The target is a short-chain dehydrogenase from Pseudomonadota, and the binder is a nanobody.

Target sequence: MKNSEKKTVVVTGAAGGMGQAICRKFTANGYFVVAGDANQERLIATTDELNRIDQTALAKHGDLRSKAYCEDLIDTAISLTGRLDALVNNAGVITRGTILETSDEDWERTFDINLKSIFYTCRRAVAFMKDHGGGSIVNISSTWGIYPGPTHAAYCASKAAVATFSKCLGRDHAGDGIRINAVCPGEIDTPMLRSGFVHRGFDPDTAVAELSKSNPLGRLGAPEDIADAVYFLSSDAARFIAGTALEVAGAKAVY

Starting nanobody: EVQLVESGGGLVQPGGSLTLSCAASGSTISKAGLAWYRQAPGKKRELVAGILDSGDTVYADSVKGRFTISRDNAKNSVYLQMNSLRAEDTAVYYCAVTKTGEKYKIHWGQGTLVTVSS

Predicted structure:
Amino acid sequence: MKNSEKKTVVVTGAAGGMGQAICRKFTANGYFVVAGDANQERLIATTDELNRIDQTALAKHGDLRSKAYCEDLIDTAISLTGRLDALVNNAGVITRGTILETSDEDWERTFDINLKSIFYTCRRAVAFMKDHGGGSIVNISSTWGIYPGPTHAAYCASKAAVATFSKCLGRDHAGDGIRINAVCPGEIDTPMLRSGFVHRGFDPDTAVAELSKSNPLGRLGAPEDIADAVYFLSSDAARFIAGTALEVAGAKAVY
Amino acid sequence: EVQLVESGGGLVQPGGSLTLSCAASGSTISKAGLAWYRQAPGKKRELVAGILDSGDTVYADSVKGRFTISRDNAKNSVYLQMNSLRAEDTAVYYCAVTKTGEKYKIHWGQGTLVTVSS
């Protein structure tokens, strides 16, 4: 009888709407998941669900502004399983405001989480993957990193940097057997999106329905649409795809 | 440089039990990830079980519920309790220590043979 080798993925922002779908997609495809998030309660709930039948995930709570935590996510996967086949940098924060409304702390927090954390995790992952048979990295950017939206300069700039950074790494490390790509989501129906409508006094079903009309495919993306794209880019089916920034947005242009 | 010596292998009937031990010397393992791997003839080396300094573990699907990894940092050792052994568990078993940092290095023992034969 043959024994199969289980692959290992690190996912940041794992307790968020897209992060949960990404983790489910990878566990459904036989990966062991090291799941990182700042929200400990939601992270434990997420990994408990993934582990309902078999142990397929490990929760690693922490703050992505910490260099030590970013590196520890990568080191944990390698120390536990002896391998790192994929990294998904999904964590991010939205920072609202014009340039006049954006404080130094807002700017620093945005770049620390959306970009600097990715620098730390990627550098650590590449150092391992280069000498251990390669791997795949997917960084979550945004369509606003390509077609910026209004009054979100810090966010848009940070996501544009993620896309360019991913292209640079894809060029630099393809020869090391490491494929590095970005995914640029459009508007995705998540509990966060819906609770934002509720907070602003809108009925979330009506607001989602109206927003869906603006999408050429007639709906918002689901977290699973992003998870499918992320997994595809991480799979052997994407073996000739490196250094791309893939839009997953239903053909909706920035308005 | 850490050196790893496995012991406890041998011939056992299906359904039997064995305990593998791995003693480390030349460096402490108290903060390292520890693991057992196995390699059957003509097959790739595969992870059997891993354990972190936190106590968190992972097991290969084929051994879940039957095998238990443990560590004793005071004795600089890692153990694998193998119960309900099956013919497909026949392999050379390797102890491994993963050190992290600027360069990743996995240190391997020499291996101990486990043969499960009816």

Numbering runs sequentially along each chain and follows no antibody scheme. The site centers on the target helix carrying Asp75, Ile78, Ser79, Leu80 and Thr81. The nanobody's CDR2 loop meets this helix and the target's strand residues Phe32 and Leu58, while CDR3 reaches across to target Arg124 and Phe128. All structures and outcomes here are computed predictions, untested by experiment.

## Trial 1: Position 33

The change is glycine 33 to asparagine in CDR1, where the glycine just grazes target Ser79. Predicted affinity falls sharply, and the starting design remains the running best. The variant has no reliable pose, so a lack of room beside the helix is only a guess.

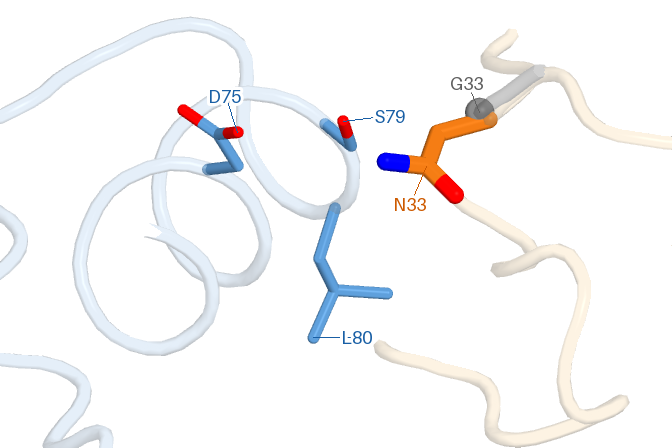
Glycine 33 (gray) to asparagine (orange), overlaid on the earlier pose, with target Asp75, Ser79 and Leu80 (blue). The close-ups each come from a single predicted structure, whose polar contacts are dashed; a bond that most other predictions lack is treated as absent in the text.

## Trial 2: Position 58

In CDR2, valine 58 to tryptophan replaces a side chain resting against target Phe32 and Leu80. The calculation strongly disfavors it and cannot place the nanobody with confidence. The indole is probably too bulky for this hydrophobic patch.

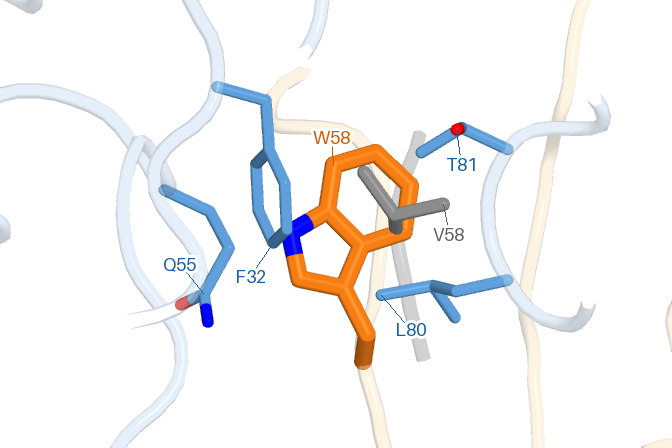
Valine 58 to tryptophan, with target Phe32, Gln55, Leu80 and Thr81.

## Trial 3: Position 50

Glycine 50 to valine adds a branched side chain where CDR2 lightly brushes target Leu80. This is predicted to be very damaging. No convincing complex emerges, perhaps because valine crowds the neighboring binder residues or holds the target helix away.

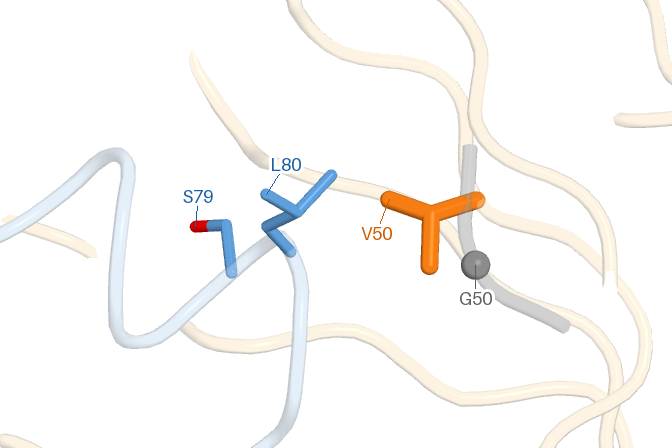
Glycine 50 to valine, with target Ser79 and Leu80.

## Trial 4: Position 51

Isoleucine 51 to leucine moves the branch point of a CDR2 residue in marginal contact with target Leu80. Predicted affinity falls steeply, and the pose becomes uncertain. So slight a contact does not explain this; isoleucine may instead support the loop from within.

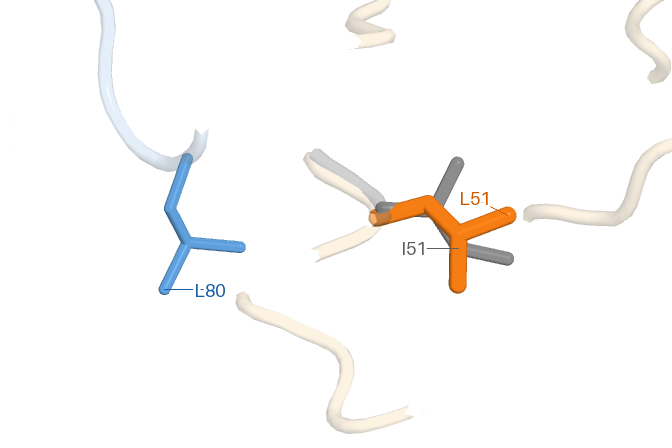
Isoleucine 51 to leucine, overlaid on the earlier pose, with target Leu80.

## Trial 5: Position 103

Lysine 103 to arginine keeps the positive charge at a CDR3 position with no persistent target contact. The change is heavily disfavored by the calculation. It yields no dependable pose, and the contacts offer no explanation.

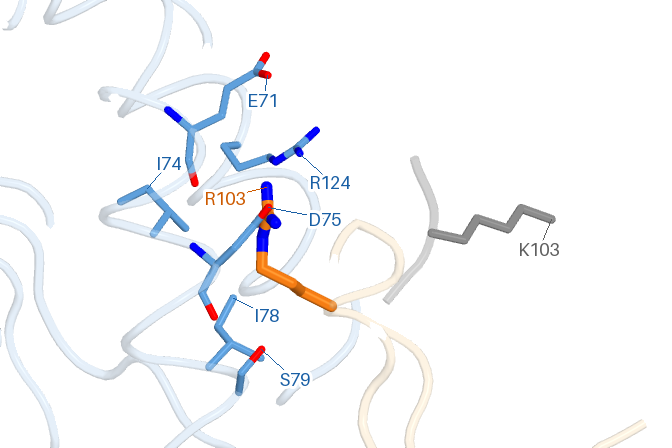
Lysine 103 to arginine, overlaid on the earlier pose, with target residues including Glu71, Asp75 and Arg124.

## Trial 6: Positions 33, 98 and 101

This trial combines glycine 33 to serine, threonine 98 to isoleucine and glycine 101 to arginine. Binder Thr98 lies against target Ile78 and Ser79, while Gly33 skims target Ser79 and Gly101 skims target Arg124.

Together the changes are predicted to be severely damaging, and the nanobody cannot be placed reliably. Losing the glycines may strain the loops, or the new arginine may repel target Arg124, but no single change can be blamed.

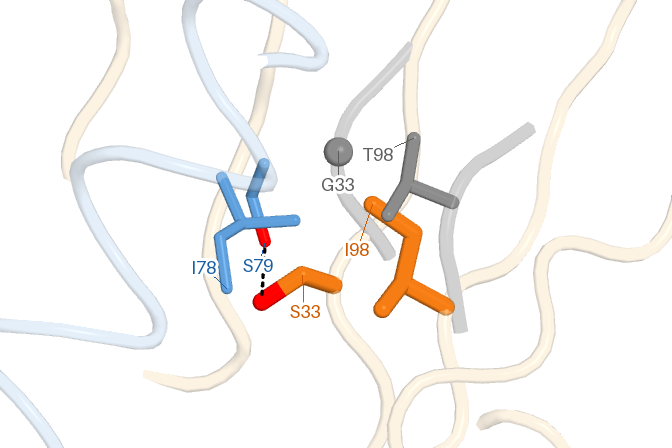
Threonine 98 to isoleucine and glycine 33 to serine, with target Ile78 and Ser79.

## Trial 7: Positions 58, 98 and 100

Here the changes are valine 58 to alanine, threonine 98 to isoleucine and threonine 100 to valine. On the target, the valine touches Phe32 and Leu80, the first threonine Ile78 and Ser79, and the second Asp75.

Predicted affinity rises, and this becomes the running best. Binder Ala58 and Ile98 keep the same partners, while Val100 adds target Ile78 and Ser79. Elsewhere, binder Thr57 loses its backbone hydrogen bond to target Gln55, and Tyr104 its packing against target Asp75. A more hydrophobic CDR3 plausibly suits the surface around target Ile78, though this trial does not separate the changes.

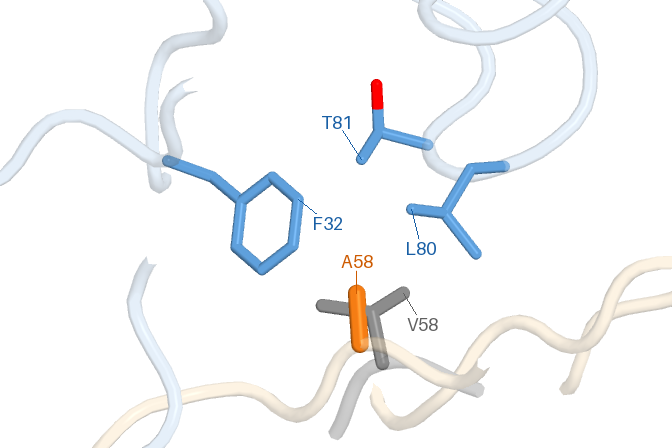
Valine 58 to alanine, with target Phe32, Leu80 and Thr81.

## Trial 8: Position 58

Alanine 58 to valine restores the original residue where the alanine meets target Phe32 and Leu80. The calculation favors it, making this the running best.

Valine keeps those partners and also reaches target Thr81, so it seems to fill a space that alanine underfills and tryptophan overfills. The previous gain therefore belongs to binder Ile98 and Val100 as a pair, now the only differences from the start.

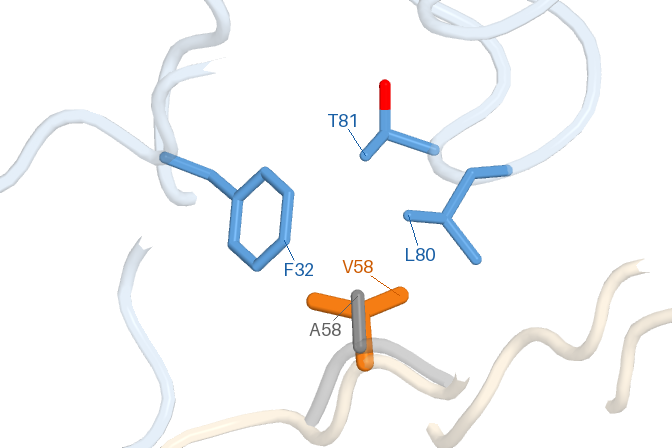
Alanine 58 to valine, with target Phe32, Leu80 and Thr81.

## Trial 9: Position 104

Tyrosine 104 to arginine replaces a CDR3 residue that hydrogen bonds to target Asp75 and Arg124 and lies against Ile78, Arg124 and Phe128. Predicted affinity falls a long way, with no trustworthy pose. Arginine could in principle pair with the aspartate, but losing the ring and bringing a positive charge near target Arg124 probably cost more.

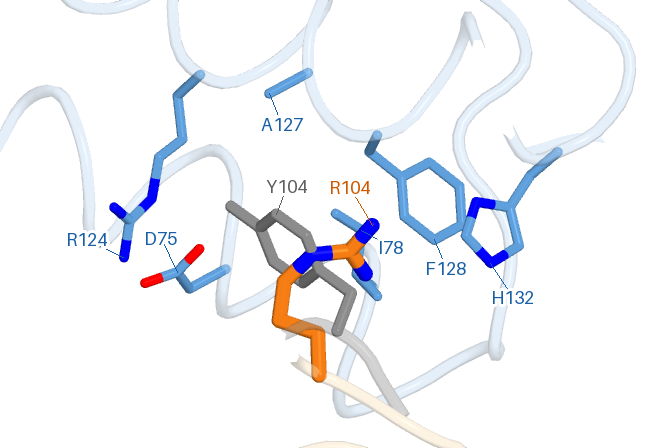
Tyrosine 104 to arginine, overlaid on the earlier pose, with target residues including Asp75, Ile78, Arg124 and Phe128.

## Trial 10: Position 57

Threonine 57 to glutamate alters a CDR2 residue that now only brushes target Phe32 and Leu80. The change is predicted to be highly damaging, and the binding geometry is left unresolved. A carboxylate may be poorly accommodated beside that nonpolar patch.

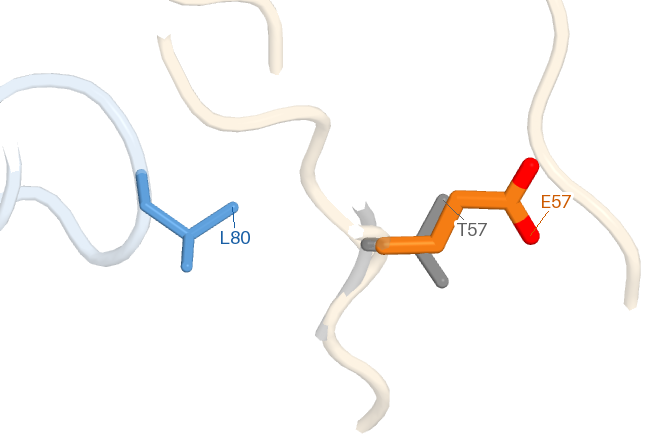
Threonine 57 to glutamate, overlaid on the earlier pose, with target Leu80.

## Trial 11: Position 51

Isoleucine 51 to phenylalanine puts a ring where the old residue makes glancing contact with target Leu80. The calculation strongly disfavors it and finds no secure placement. Since leucine also fares badly, isoleucine's particular shape may matter more to CDR2 than hydrophobicity alone.

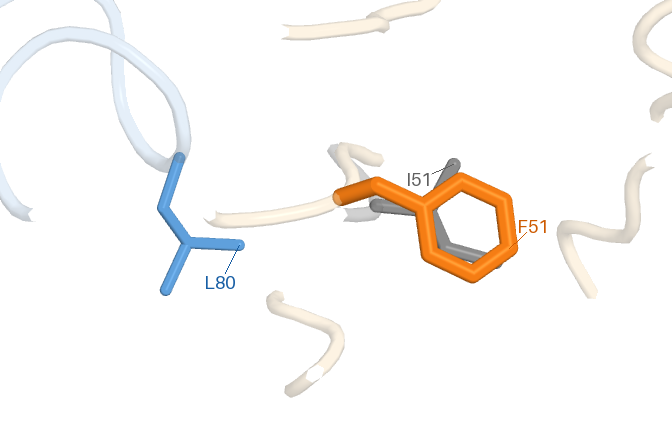
Isoleucine 51 to phenylalanine, overlaid on the earlier pose, with target Leu80.

## Trial 12: Position 104

Tyrosine 104 to asparagine substitutes a short amide for the side chain engaging target Asp75, Ile78, Arg124 and Phe128. There is a large fall in predicted affinity.

Asparagine retains only the contact with target Phe128. Binder Tyr37 gains a hydrogen bond to the backbone of target Thr81, and binder Lys64 meets target Asp54, without making up the loss. Taken with the arginine result, this suggests that polar groups cannot stand in for the ring's broad packing surface.

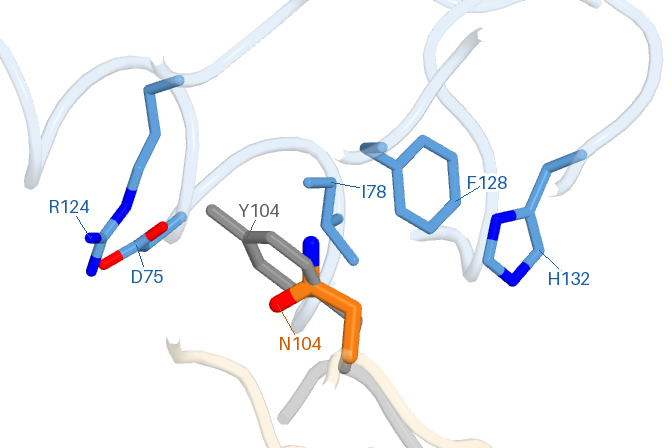
Tyrosine 104 to asparagine, with target Asp75, Ile78, Arg124, Phe128 and His132.

## Trial 13: Positions 53, 99 and 100

Aspartate 53 to serine comes with lysine 99 to phenylalanine and valine 100 to isoleucine. Of the old residues, only the valine consistently touches the target, here at Asp75 and Ile78. Predicted affinity falls, so the running best stands.

Binder Ser53 and Phe99 form no lasting contacts, and Ile100 keeps target Asp75 but loses Ile78. Binder Tyr37 hydrogen bonds to the backbone of target Thr81, while binder Lys64 and Ile98 pick up target Asp54 and Gly82, respectively. The lost hydrophobic contact may matter, but so may either removed charge.

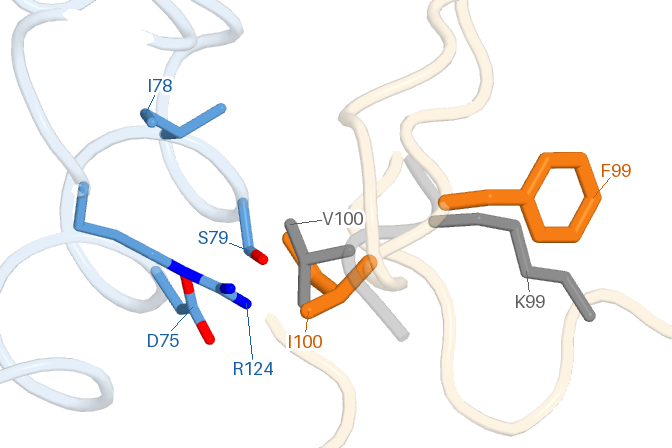
Valine 100 to isoleucine and lysine 99 to phenylalanine, with target Asp75, Ile78, Ser79 and Arg124.

## Trial 14: Position 105

Lysine 105 to serine shortens and neutralizes a CDR3 residue with no sustained target contact. This is predicted to be advantageous and is carried into the running best.

Serine makes no regular contact either. Its neighbor Tyr104 gains packing against target His132 and loses its hydrogen bond to Asp75, while binder Ile98 parts from target Ile78. The benefit may come from CDR3 settling differently, though the contacts alone do not establish why.

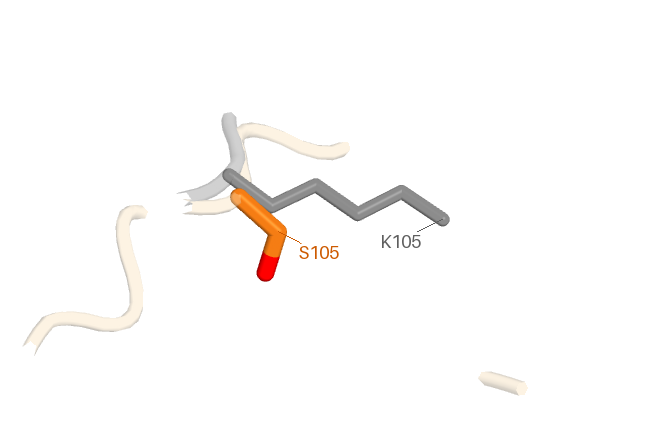
Lysine 105 to serine, with no target residue close enough to be drawn.

## Trial 15: Positions 50, 98 and 102

The changes are glycine 50 to aspartate, isoleucine 98 to leucine and glutamate 102 to aspartate. The isoleucine sits against target Ser79, while the glycine grazes target Leu80 and the glutamate grazes target Arg124.

The combination is strongly disfavored by the calculation and gives no well-defined pose. Crowding at binder position 50 would fit the earlier valine result there, but either CDR3 change could contribute.

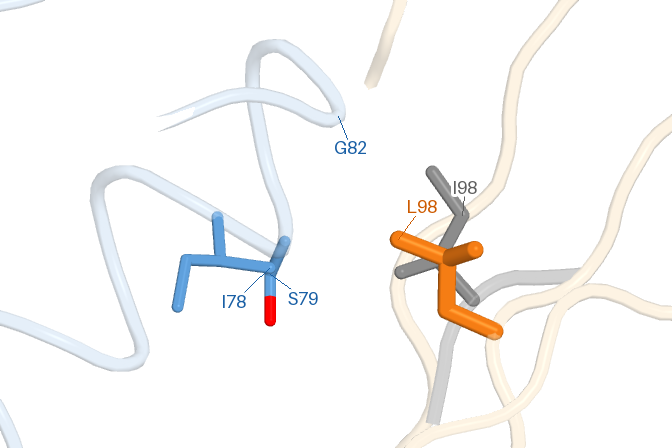
Isoleucine 98 to leucine, overlaid on the earlier pose, with target Ile78, Ser79 and Gly82.

## Trial 16: Position 52

Leucine 52 to tyrosine enlarges a CDR2 side chain nestled against target Ser79 and Leu80. Predicted affinity falls sharply, and the change is not kept.

Tyrosine holds those partners and adds target Asp75 and Thr76. Binder Asp56 gains a salt bridge to target Lys60, and binder Tyr59 a backbone hydrogen bond to target Gln55. However, binder Val58 loses target Thr81, and binder Lys64, though now clear of the like charge on target Lys6, loses its hydrogen bond to the Gln55 backbone. The ring may shift the nanobody into a poorer fit despite the added contacts.

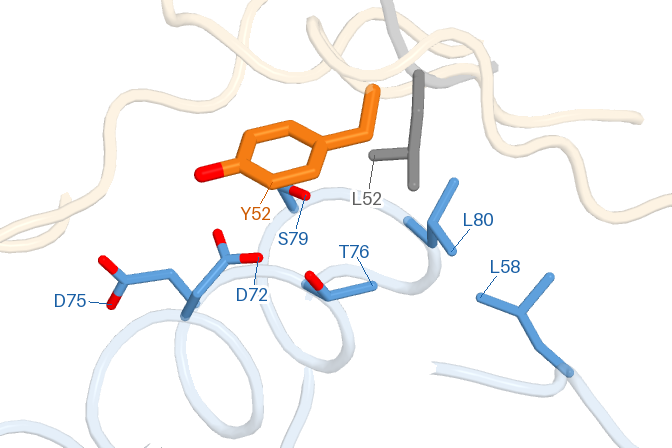
Leucine 52 to tyrosine, with target residues including Asp75, Thr76, Ser79 and Leu80.

## The resulting design

The overall best comes from trial 14 and carries threonine 98 to isoleucine, threonine 100 to valine and lysine 105 to serine. The calculation strongly favors it over the start, with moderate confidence in the modelled interface.

Final nanobody: EVQLVESGGGLVQPGGSLTLSCAASGSTISKAGLAWYRQAPGKKRELVAGILDSGDTVYADSVKGRFTISRDNAKNSVYLQMNSLRAEDTAVYYCAVIKVGEKYSIHWGQGTLVTVSS

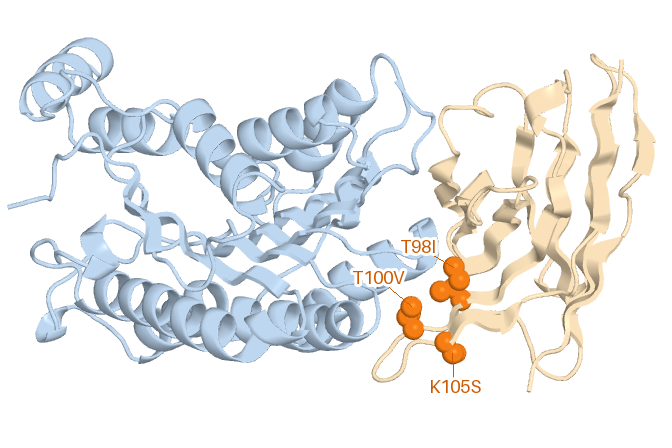
The whole final complex, with the target pale blue, the binder pale orange and side chains that differ from the start as orange spheres.

## What this target wants

The predictions favor compact hydrophobic side chains along the target's central helix. In CDR2 that means leucine at 52 against target Ser79 and Leu80, and valine at 58 against target Phe32, Leu80 and Thr81. In CDR3, Ile98 and Val100 are favored together over threonines and cover target Asp75, Ile78 and Ser79. Position 104 appears to need tyrosine's ring, which ends up against target Ile78, Phe128 and His132, and serine is preferred to lysine at 105.

Around this core, binder Leu47 rests on target Thr81, binder Asp56 on target Leu58, and binder Asp61 forms a salt bridge with target Lys6. Hydrogen bonds link binder Lys64 to the backbone of target Gln55, and the backbone of binder Gly101 to target Arg124. No trial isolates these residues.

The predictions argue against large aromatics at binder positions 52 and 58, arginine or asparagine at 104, glutamate at 57, and added bulk at glycines 33 and 50. They also favor keeping binder Ile51 and Lys103, where even conservative changes are predicted to be very damaging despite little or no target contact.